The starting design is a nanobody that sits against a helical face of its target, a DUF4325 domain-containing protein. Every pose and every effect on binding described here comes from computation, not experiment.

Target: MLIKLFEMYNTDILGTRYEGEKLRIILKKYLENTKDIIYIDFNNINVVTHSFLDQAVGTLFSEYGPIVFKRIKFKNAQNSVKSIGKLIKIDRVRDFIFKPDKYAYKKVPLHILNHFKSNYHRI

Starting nanobody: QVQLVESGGGLVQAGGSLRLSCAASGALSDLFIVTWFRQAPGKEREFVAAVMTSSDETTYLPSVKGRFTISRDNAKNTVYLQMSSLKPEDTAVYYCGGISPDGEFWPDESDYWGQGTQVTVSS

A model of the two together, with the target as the first chain:
Amino acid sequence: MLIKLFEMYNTDILGTRYEGEKLRIILKKYLENTKDIIYIDFNNINVVTHSFLDQAVGTLFSEYGPIVFKRIKFKNAQNSVKSIGKLIKIDRVRDFIFKPDKYAYKKVPLHILNHFKSNYHRI
Amino acid sequence: QVQLVESGGGLVQAGGSLRLSCAASGALSDLFIVTWFRQAPGKEREFVAAVMTSSDETTYLPSVKGRFTISRDNAKNTVYLQMSSLKPEDTAVYYCGGISPDGEFWPDESDYWGQGTQVTVSS
């Protein structure tokens, strides 16, 4: 599954939680209903803010936990976008491990979970 | 890729103490979190403790809290698990794992998985 941000938004600057919420709705639909890896294509996107990426992806981690980072991948992301994504990951993984009661994570459907699992159980 | 090597296991009587070491092949600062897991025969791998590589923040499995202490020495690129008041139920192979800020995986799926060190607690 490939989501081309420039085609979706027709702009090279993605700065707001409102814009992030539109992407979040799409990502949530595929996360819950498919086994596919979801690629976000940043081609022709020059500026992405923390607020945009946190609303789009960070809040999904708060809802579903670590499966989000196995299912959602970046393509054609500039180093600035990768750095923001890393900060979001660090914050969410830190909370998941050290503050396990901070969020009430939803269970991922078992058939989706098993597609991404090794022979061992996830945390 | 960072390699982790566990050591310090052995046979100890109930109520005794052991200190496990997890030596990293590179700088600990290349990892985000270092974890200890254990696996007893016929049981699933169980989370034991974790430490941030950049702070003193730690977390523990409830059944070992107060008996086990995780710590790190960044100068030696080593994480320790100090085990005291050991019980026969603590008998397992102990593994350390690492989470990288750039990785996509969790400790139970990490390529930074050591070979394990056996801890046996006799009654």
């Amino acid at each position: 599954m490939l989501i081309k941000l420039f085609e979706m938004y027709n702009t090279d600057i993605l700065g707001t939680r409102y814009e992030g919420e539109k992407l979040r709705i799409i990502l949530k639909k595929y996360l819950e209903n498919t086994k596919d890896i979801i690629y976000i294509d940043f081609n022709n996107i020059n500026v992405v803010t923390h607020s945009f990426l946190d609303q789009a992806v960070g809040t999904l981690f708060s809802e579903y936990g670590p499966i989000v980072f196995k299912r959602i991948k970046f393509k054609n992301a500039q180093n600035s976008v990768k750095s923001i994504g890393k900060l979001i990951k660090i914050d969410r993984v830190r909370d998941f491990i050290f503050k396990p009661d901070k969020y009430a994570y939803k269970k991922v459907p078992l058939h989706i979970l098993n597609h991404f699992k090794s022979n061992y159980h996830r945390i | 890729q960072v390699q982790l090597v566990e050591s310090g296991g052995g046979l100890v009587q109930a109520g005794g103490s052991l200190r496990l070491s997890c030596a990293a092949s590179g700088a600990l600062s290349d990892l985000f979190i270092v974890t200890w897991f254990r696996q007893a025969p016929g049981k699933e791998r169980e989370f034991v403790a974790a430490v941030m590589t950049s702070s003193d923040e730690t977390t523990y499995l409830p059944s070992v809290k107060g008996r086990f202490t995780i710590s790190r020495d960044n100068a030696k690129n080593t994480v320790y698990l100090q085990m005291s008041s050991l019980k026969p139920e603590d008998t397992a192979v102990y593994y350390c794992g690492g989470i990288s800020p750039d990785g996509e995986f969790w400790p139970d799926e990490s390529d930074y998985w050591g070979q394990g060190t056996q801890v046996t607690v006799s009654s």

Numbering runs sequentially along each chain, without an antibody scheme, and all substitutions are in the nanobody. Its I33 in CDR1 and A50, M52, E57 and T59 in CDR2 gather around target F98, while F32 lies against target I90, V93 and R94. From CDR3, W106 covers target P66, V93, F96 and I97, and D102 and E104 form salt bridges with target K86 and K73, respectively. This design is the initial running best.

The first mutant combines M52Y, E57D, S100L and W106Y, and its predicted binding is much weaker. Before the change, M52 and E57 both meet target F98, W106 spans a hydrophobic patch, and S100 has no steady partner. Afterwards the model cannot place the nanobody reliably. A stiffer side chain at 52 and shorter reach at 57 could both spoil the fit, but the substitutions cannot be judged separately.

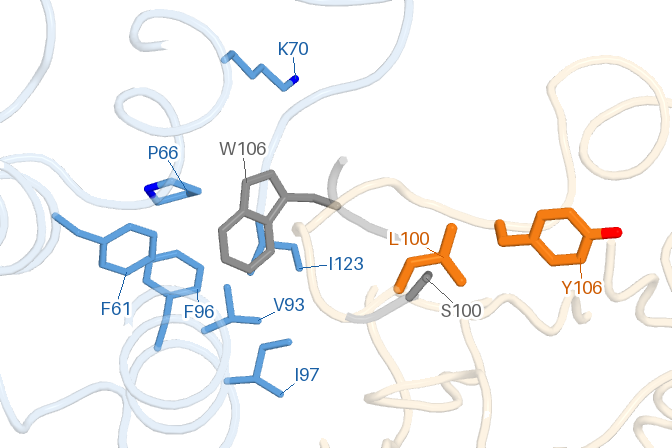
W106Y and S100L with target P66, V93, F96 and I97; old side chains are gray, new ones orange and target residues blue. These views use one predicted model apiece and draw its polar contacts as dashes; the discussion ignores those that don't recur across predictions.

A50D with G103R is predicted to weaken binding sharply, and no dependable pose emerges. The small A50 lies against target F98, where a carboxylate would probably shed water without finding a partner. G103 makes a backbone hydrogen bond to target K89, and arginine there both restricts the backbone and brings positive charge near a lysine.

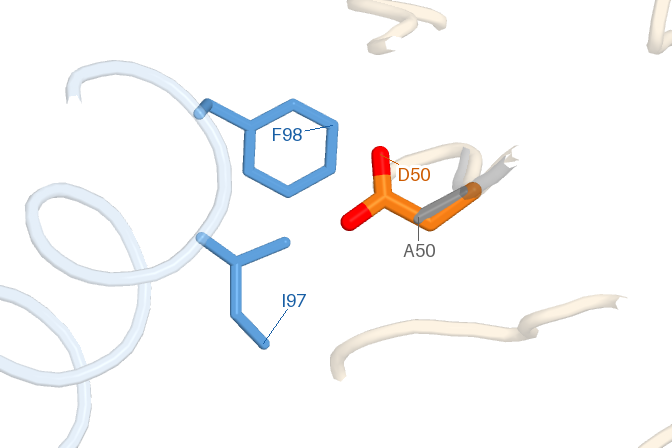
A50D with target I97 and F98.

With F32T, I33R, M52E and T59E, predicted binding is far weaker. All four original side chains rest on the target helix running from I90 to F98. The mutant, which has no well-defined pose, swaps an aromatic ring for a small polar group and sets three charges around target F98, a likely mismatch for so greasy a surface.

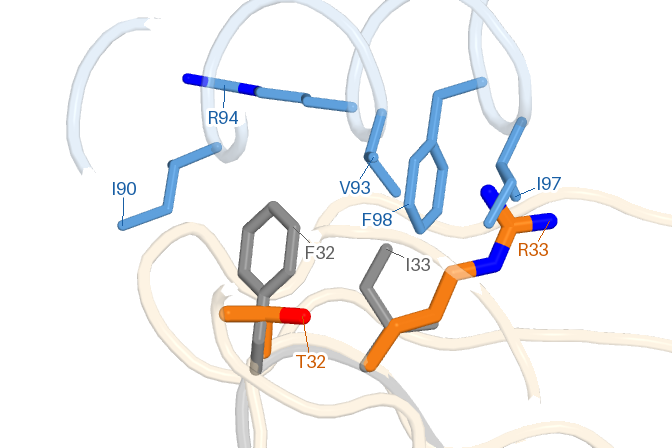
I33R and F32T with target I90, V93, R94, I97 and F98.

The combination M52A, E57M, T59V and P101L is predicted to weaken binding. The three CDR2 residues originally touch target F98, and P101 touches target I90. The replacements are all nonpolar, yet the placement becomes uncertain. Shape may matter as well as hydrophobicity: alanine cannot reach as methionine does, and leucine lacks proline's hold on the loop.

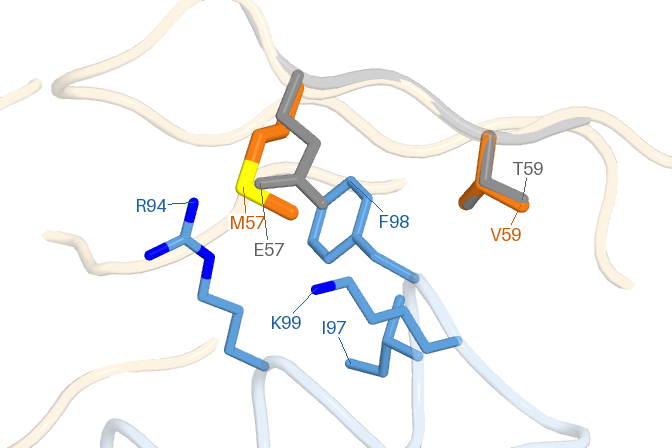
T59V and E57M with target R94, I97 and F98.

For I99L, P101A, D102F and E104D, all in CDR3, predicted binding is weaker. I99 only grazes target V93 and I97, but the others supply packing on target I90 and both salt bridges. Phenylalanine cannot pair with target K86, and aspartate may fall short of target K73, though there is no trustworthy pose in which to check.

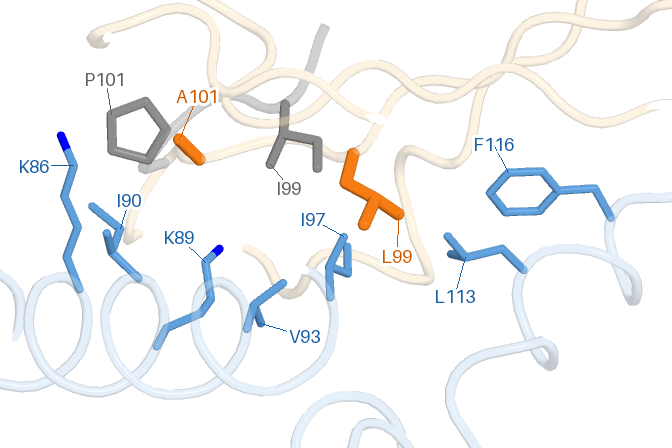
I99L and P101A with target K86, I90, V93 and I97.

E57D, T59I, G103R and W106F together are predicted to weaken binding greatly. They alter two neighbors of target F98, the glycine bonded to target K89, and the tryptophan on the hydrophobic patch. The pose is unresolved. E57D and G103R have each appeared in another weaker mutant, but never alone.

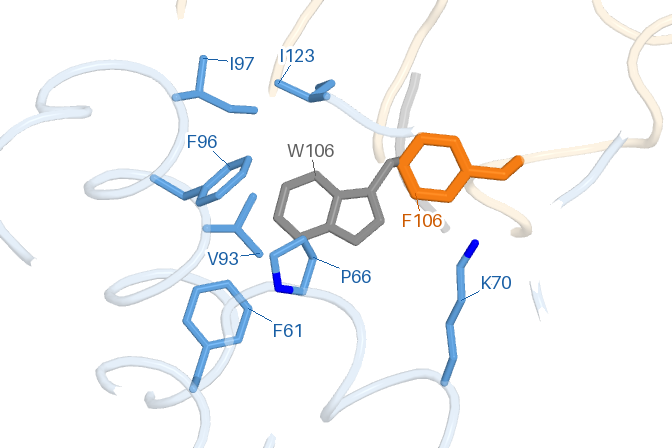
W106F with target P66, V93, F96 and I97.

Pairing T59Y with S100L makes predicted binding much weaker, with no settled pose. T59 fits against target I97 and F98, where a tyrosine ring may be too bulky. S100 has no regular contact to lose, so any harm from leucine might come through crowding or the shape of CDR3.

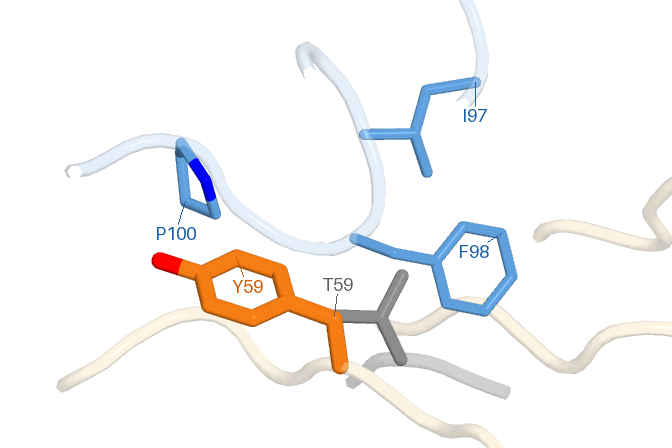
T59Y with target I97, F98 and P100.

Predicted binding is weaker for I33L, I99L, P101A and D102F. This mutant keeps E104 but again gives up the salt bridge to target K86 and the proline on target I90, and it moves the side-chain branch of residue 33, beside target F98. Its placement is also uncertain. The three substitutions shared with the fifth mutant are plausible suspects.

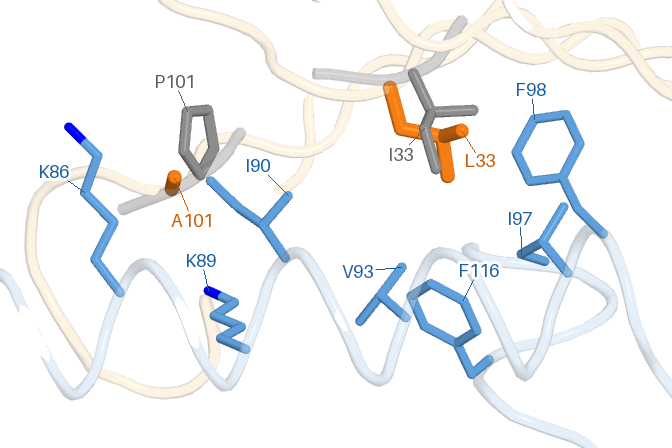
I33L and P101A with target I90, V93, I97 and F98.

The set I33W, A50M, P101D and P107Y is predicted to weaken binding substantially and yields no reliable complex. I33 and A50 already touch target F98, so enlarging both could overfill that space. Aspartate puts a charge where P101 meets target I90, and losing P107, which has no steady contact, may loosen the loop.

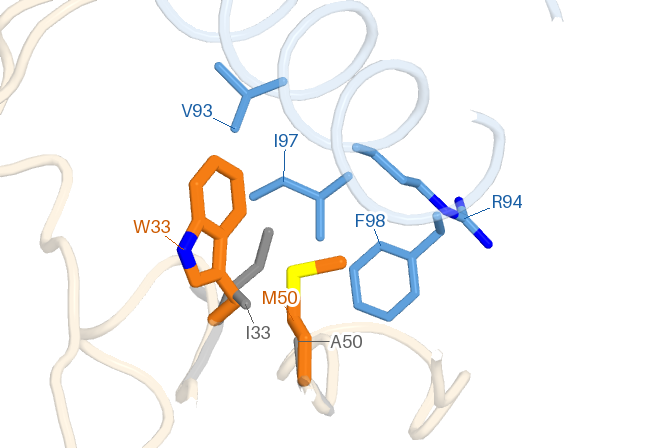
I33W and A50M with target V93, R94, I97 and F98.

With just A50M and W106F, predicted binding is again far weaker, and the pose remains undetermined. Methionine needs more room than alanine beside target F98, while phenylalanine offers less surface than tryptophan to target P66, V93, F96 and I97. Either could be responsible.

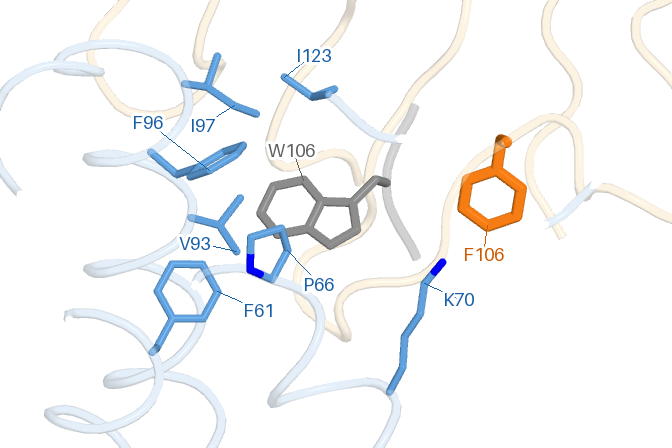
W106F with target P66, V93, F96 and I97.

E109L with S110Y is predicted to strengthen binding. E109 only brushes target S118, whereas L109 packs against target F69, V93 and F96. Y110 lightly touches target I97, where serine had no steady contact. The pose shifts: W106 leaves target V93, and G103 loses its hydrogen bond to target K89. Burying leucine in a nonpolar patch is the likeliest source of the gain, although tyrosine may contribute. Both substitutions are carried forward in the new running best.

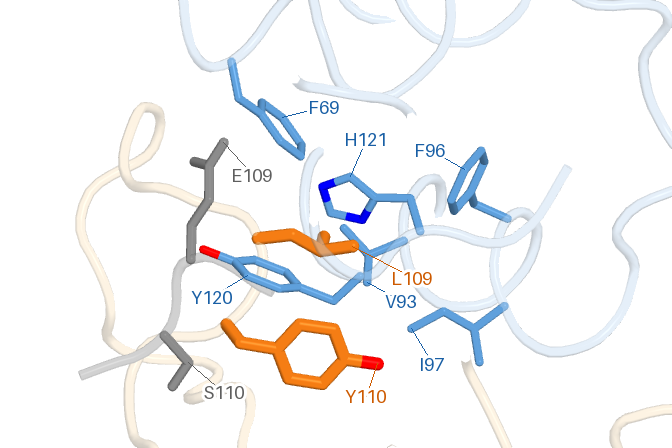
E109L and S110Y with target F69, V93, F96 and I97.

Against that design, P101A, D102F, P107E and L109E give much weaker predicted binding. Glutamate at 109 loses the leucine's hold on target F69, V93 and F96, and F102 merely skims target K86 in place of a salt bridge. A101 trades packing on target I90 for a backbone hydrogen bond to target K86, and E107 just reaches target F69 and K73. In the shifted pose, E104 finds a salt bridge with target K82, but the new polar contacts apparently do not make up for the losses.

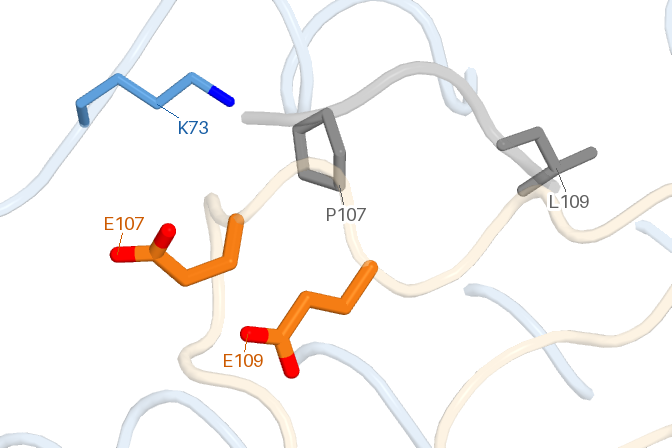
L109E and P107E with target K73.

I33F, P107L, L109Y and Y110S are predicted to weaken binding severely, leaving no clear pose. Larger rings replace I33, on target I97 and F98, and L109, on target F69, V93 and F96; both sites may suit aliphatic side chains better. Residue 107 has no steady contact beforehand, and residue 110 only a light one with target I97.

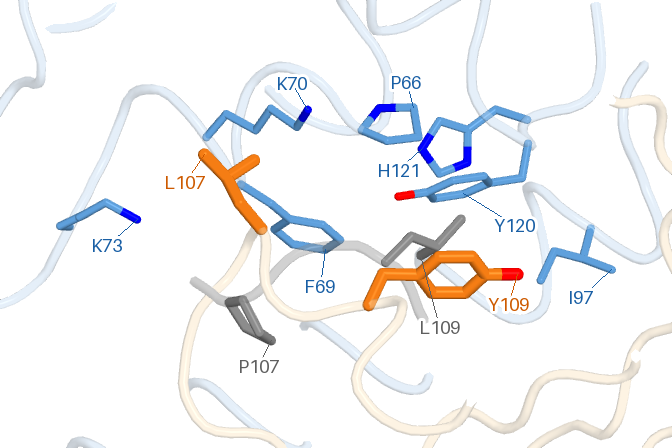
L109Y and P107L with target P66, F69, K70 and I97.

With T58I, F105S, W106K and P107N, predicted binding is stronger. In the preceding design, F105 packs on target F74, G85 and K89, and W106 lies on target F69 and hydrogen-bonds to the backbone of target K73. Now S105 makes only glancing contacts and K106 none that persists, while residue 58 still just grazes target F98. N107, however, gains a backbone hydrogen bond to target K70, which proline did not make.

The nanobody also shifts, bringing I33 onto target V93, E57 onto target R94 and framework F47 onto target K117. The direct contacts explain little; perhaps shedding two large rings and a proline lets CDR3 settle and the rest fit more closely. This mutant becomes the running best, with all four substitutions kept.

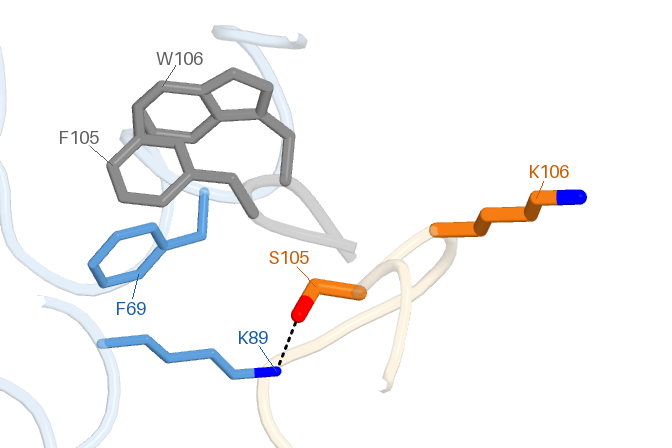
W106K and F105S with target F69 and K89.

Reverting two positions with K106W and Y110S is predicted to weaken binding. The tryptophan goes from lysine's lack of contact to packing on target V57, F69, F74 and K89, with a hydrogen bond to the backbone of target I72. But S110 loses the tyrosine's packing on target F116, and the pose moves: F32 and I33 leave target V93, and F47 leaves target K117. Although F32 picks up target R94 and I99 picks up target V93, a well-packed tryptophan seems not to repay the losses elsewhere.

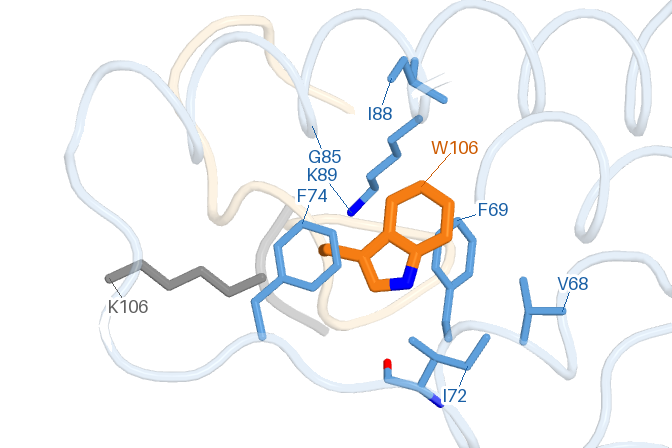
K106W with target F69, I72, F74 and K89.

For F32I and Y110K, predicted binding is much weaker. I32 keeps target I90 but misses V93, and K110 finds no lasting partner where tyrosine lay on target F116. As the pose shifts, E57 leaves target R94 and P101 leaves target I90, and S100 loses a backbone hydrogen bond to target K89 while N107 gains one. The two rings probably help seat the nanobody from separate loops.

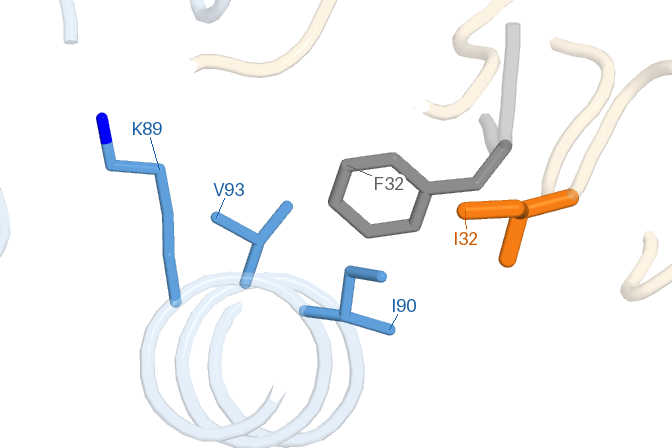
F32I with target K89, I90 and V93.

F32L with E57I is predicted to weaken binding. Leucine, like isoleucine at this position, touches target I90 but not V93. I57 keeps target F98 but loses R94, whose positive charge presumably suits glutamate better. I99 gains packing on target V93, apparently too little to compensate.

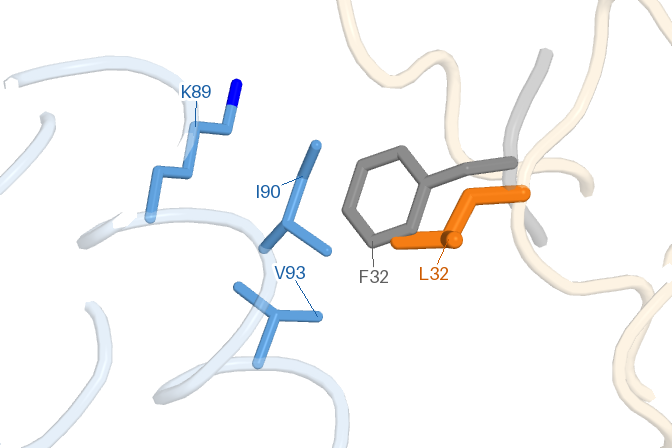
F32L with target K89, I90 and V93.

The best design overall carries T58I, F105S, W106K, P107N, E109L and S110Y. Its predicted binding is much stronger than the starting design's, and its interface is modelled with confidence.

Final nanobody: QVQLVESGGGLVQAGGSLRLSCAASGALSDLFIVTWFRQAPGKEREFVAAVMTSSDEITYLPSVKGRFTISRDNAKNTVYLQMSSLKPEDTAVYYCGGISPDGESKNDLYDYWGQGTQVTVSS

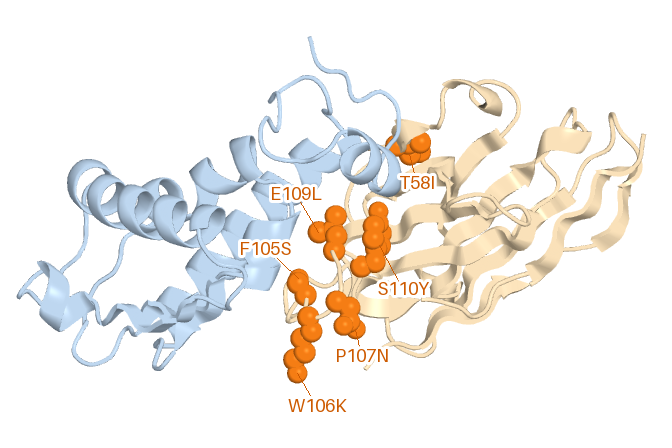
The final complex, with the target pale blue, the nanobody pale orange and side chains that differ from the start as orange spheres.

For this target, the predictions favor close nonpolar packing along its helix from I90 to F98. That means a phenylalanine at nanobody position 32 spanning target I90 and V93, and compact or flexible side chains around target F98, as I33, A50, M52 and T59 provide. In CDR3 they favor a leucine at 109 against target P66, V93, F96 and F116, and an aromatic at 110 on target F116. Acidic side chains belong beside the target's basic ones, D102 with target K86 and E57 with target R94. Nanobody P101 rests on target I90, backbone hydrogen bonds tie S100 and G103 to target K89 and N107 to target K70, and framework R45, F47 and P62 reach target H115, K117 and N119.

The predictions disfavor new charges or extra bulk around target F98, smaller side chains at nanobody position 32, and charge at 109. Large rings at 105 and 106 are dispensable in the final loop, even though they can pack well. Since no substitution is tested alone, these preferences are inferences from combinations.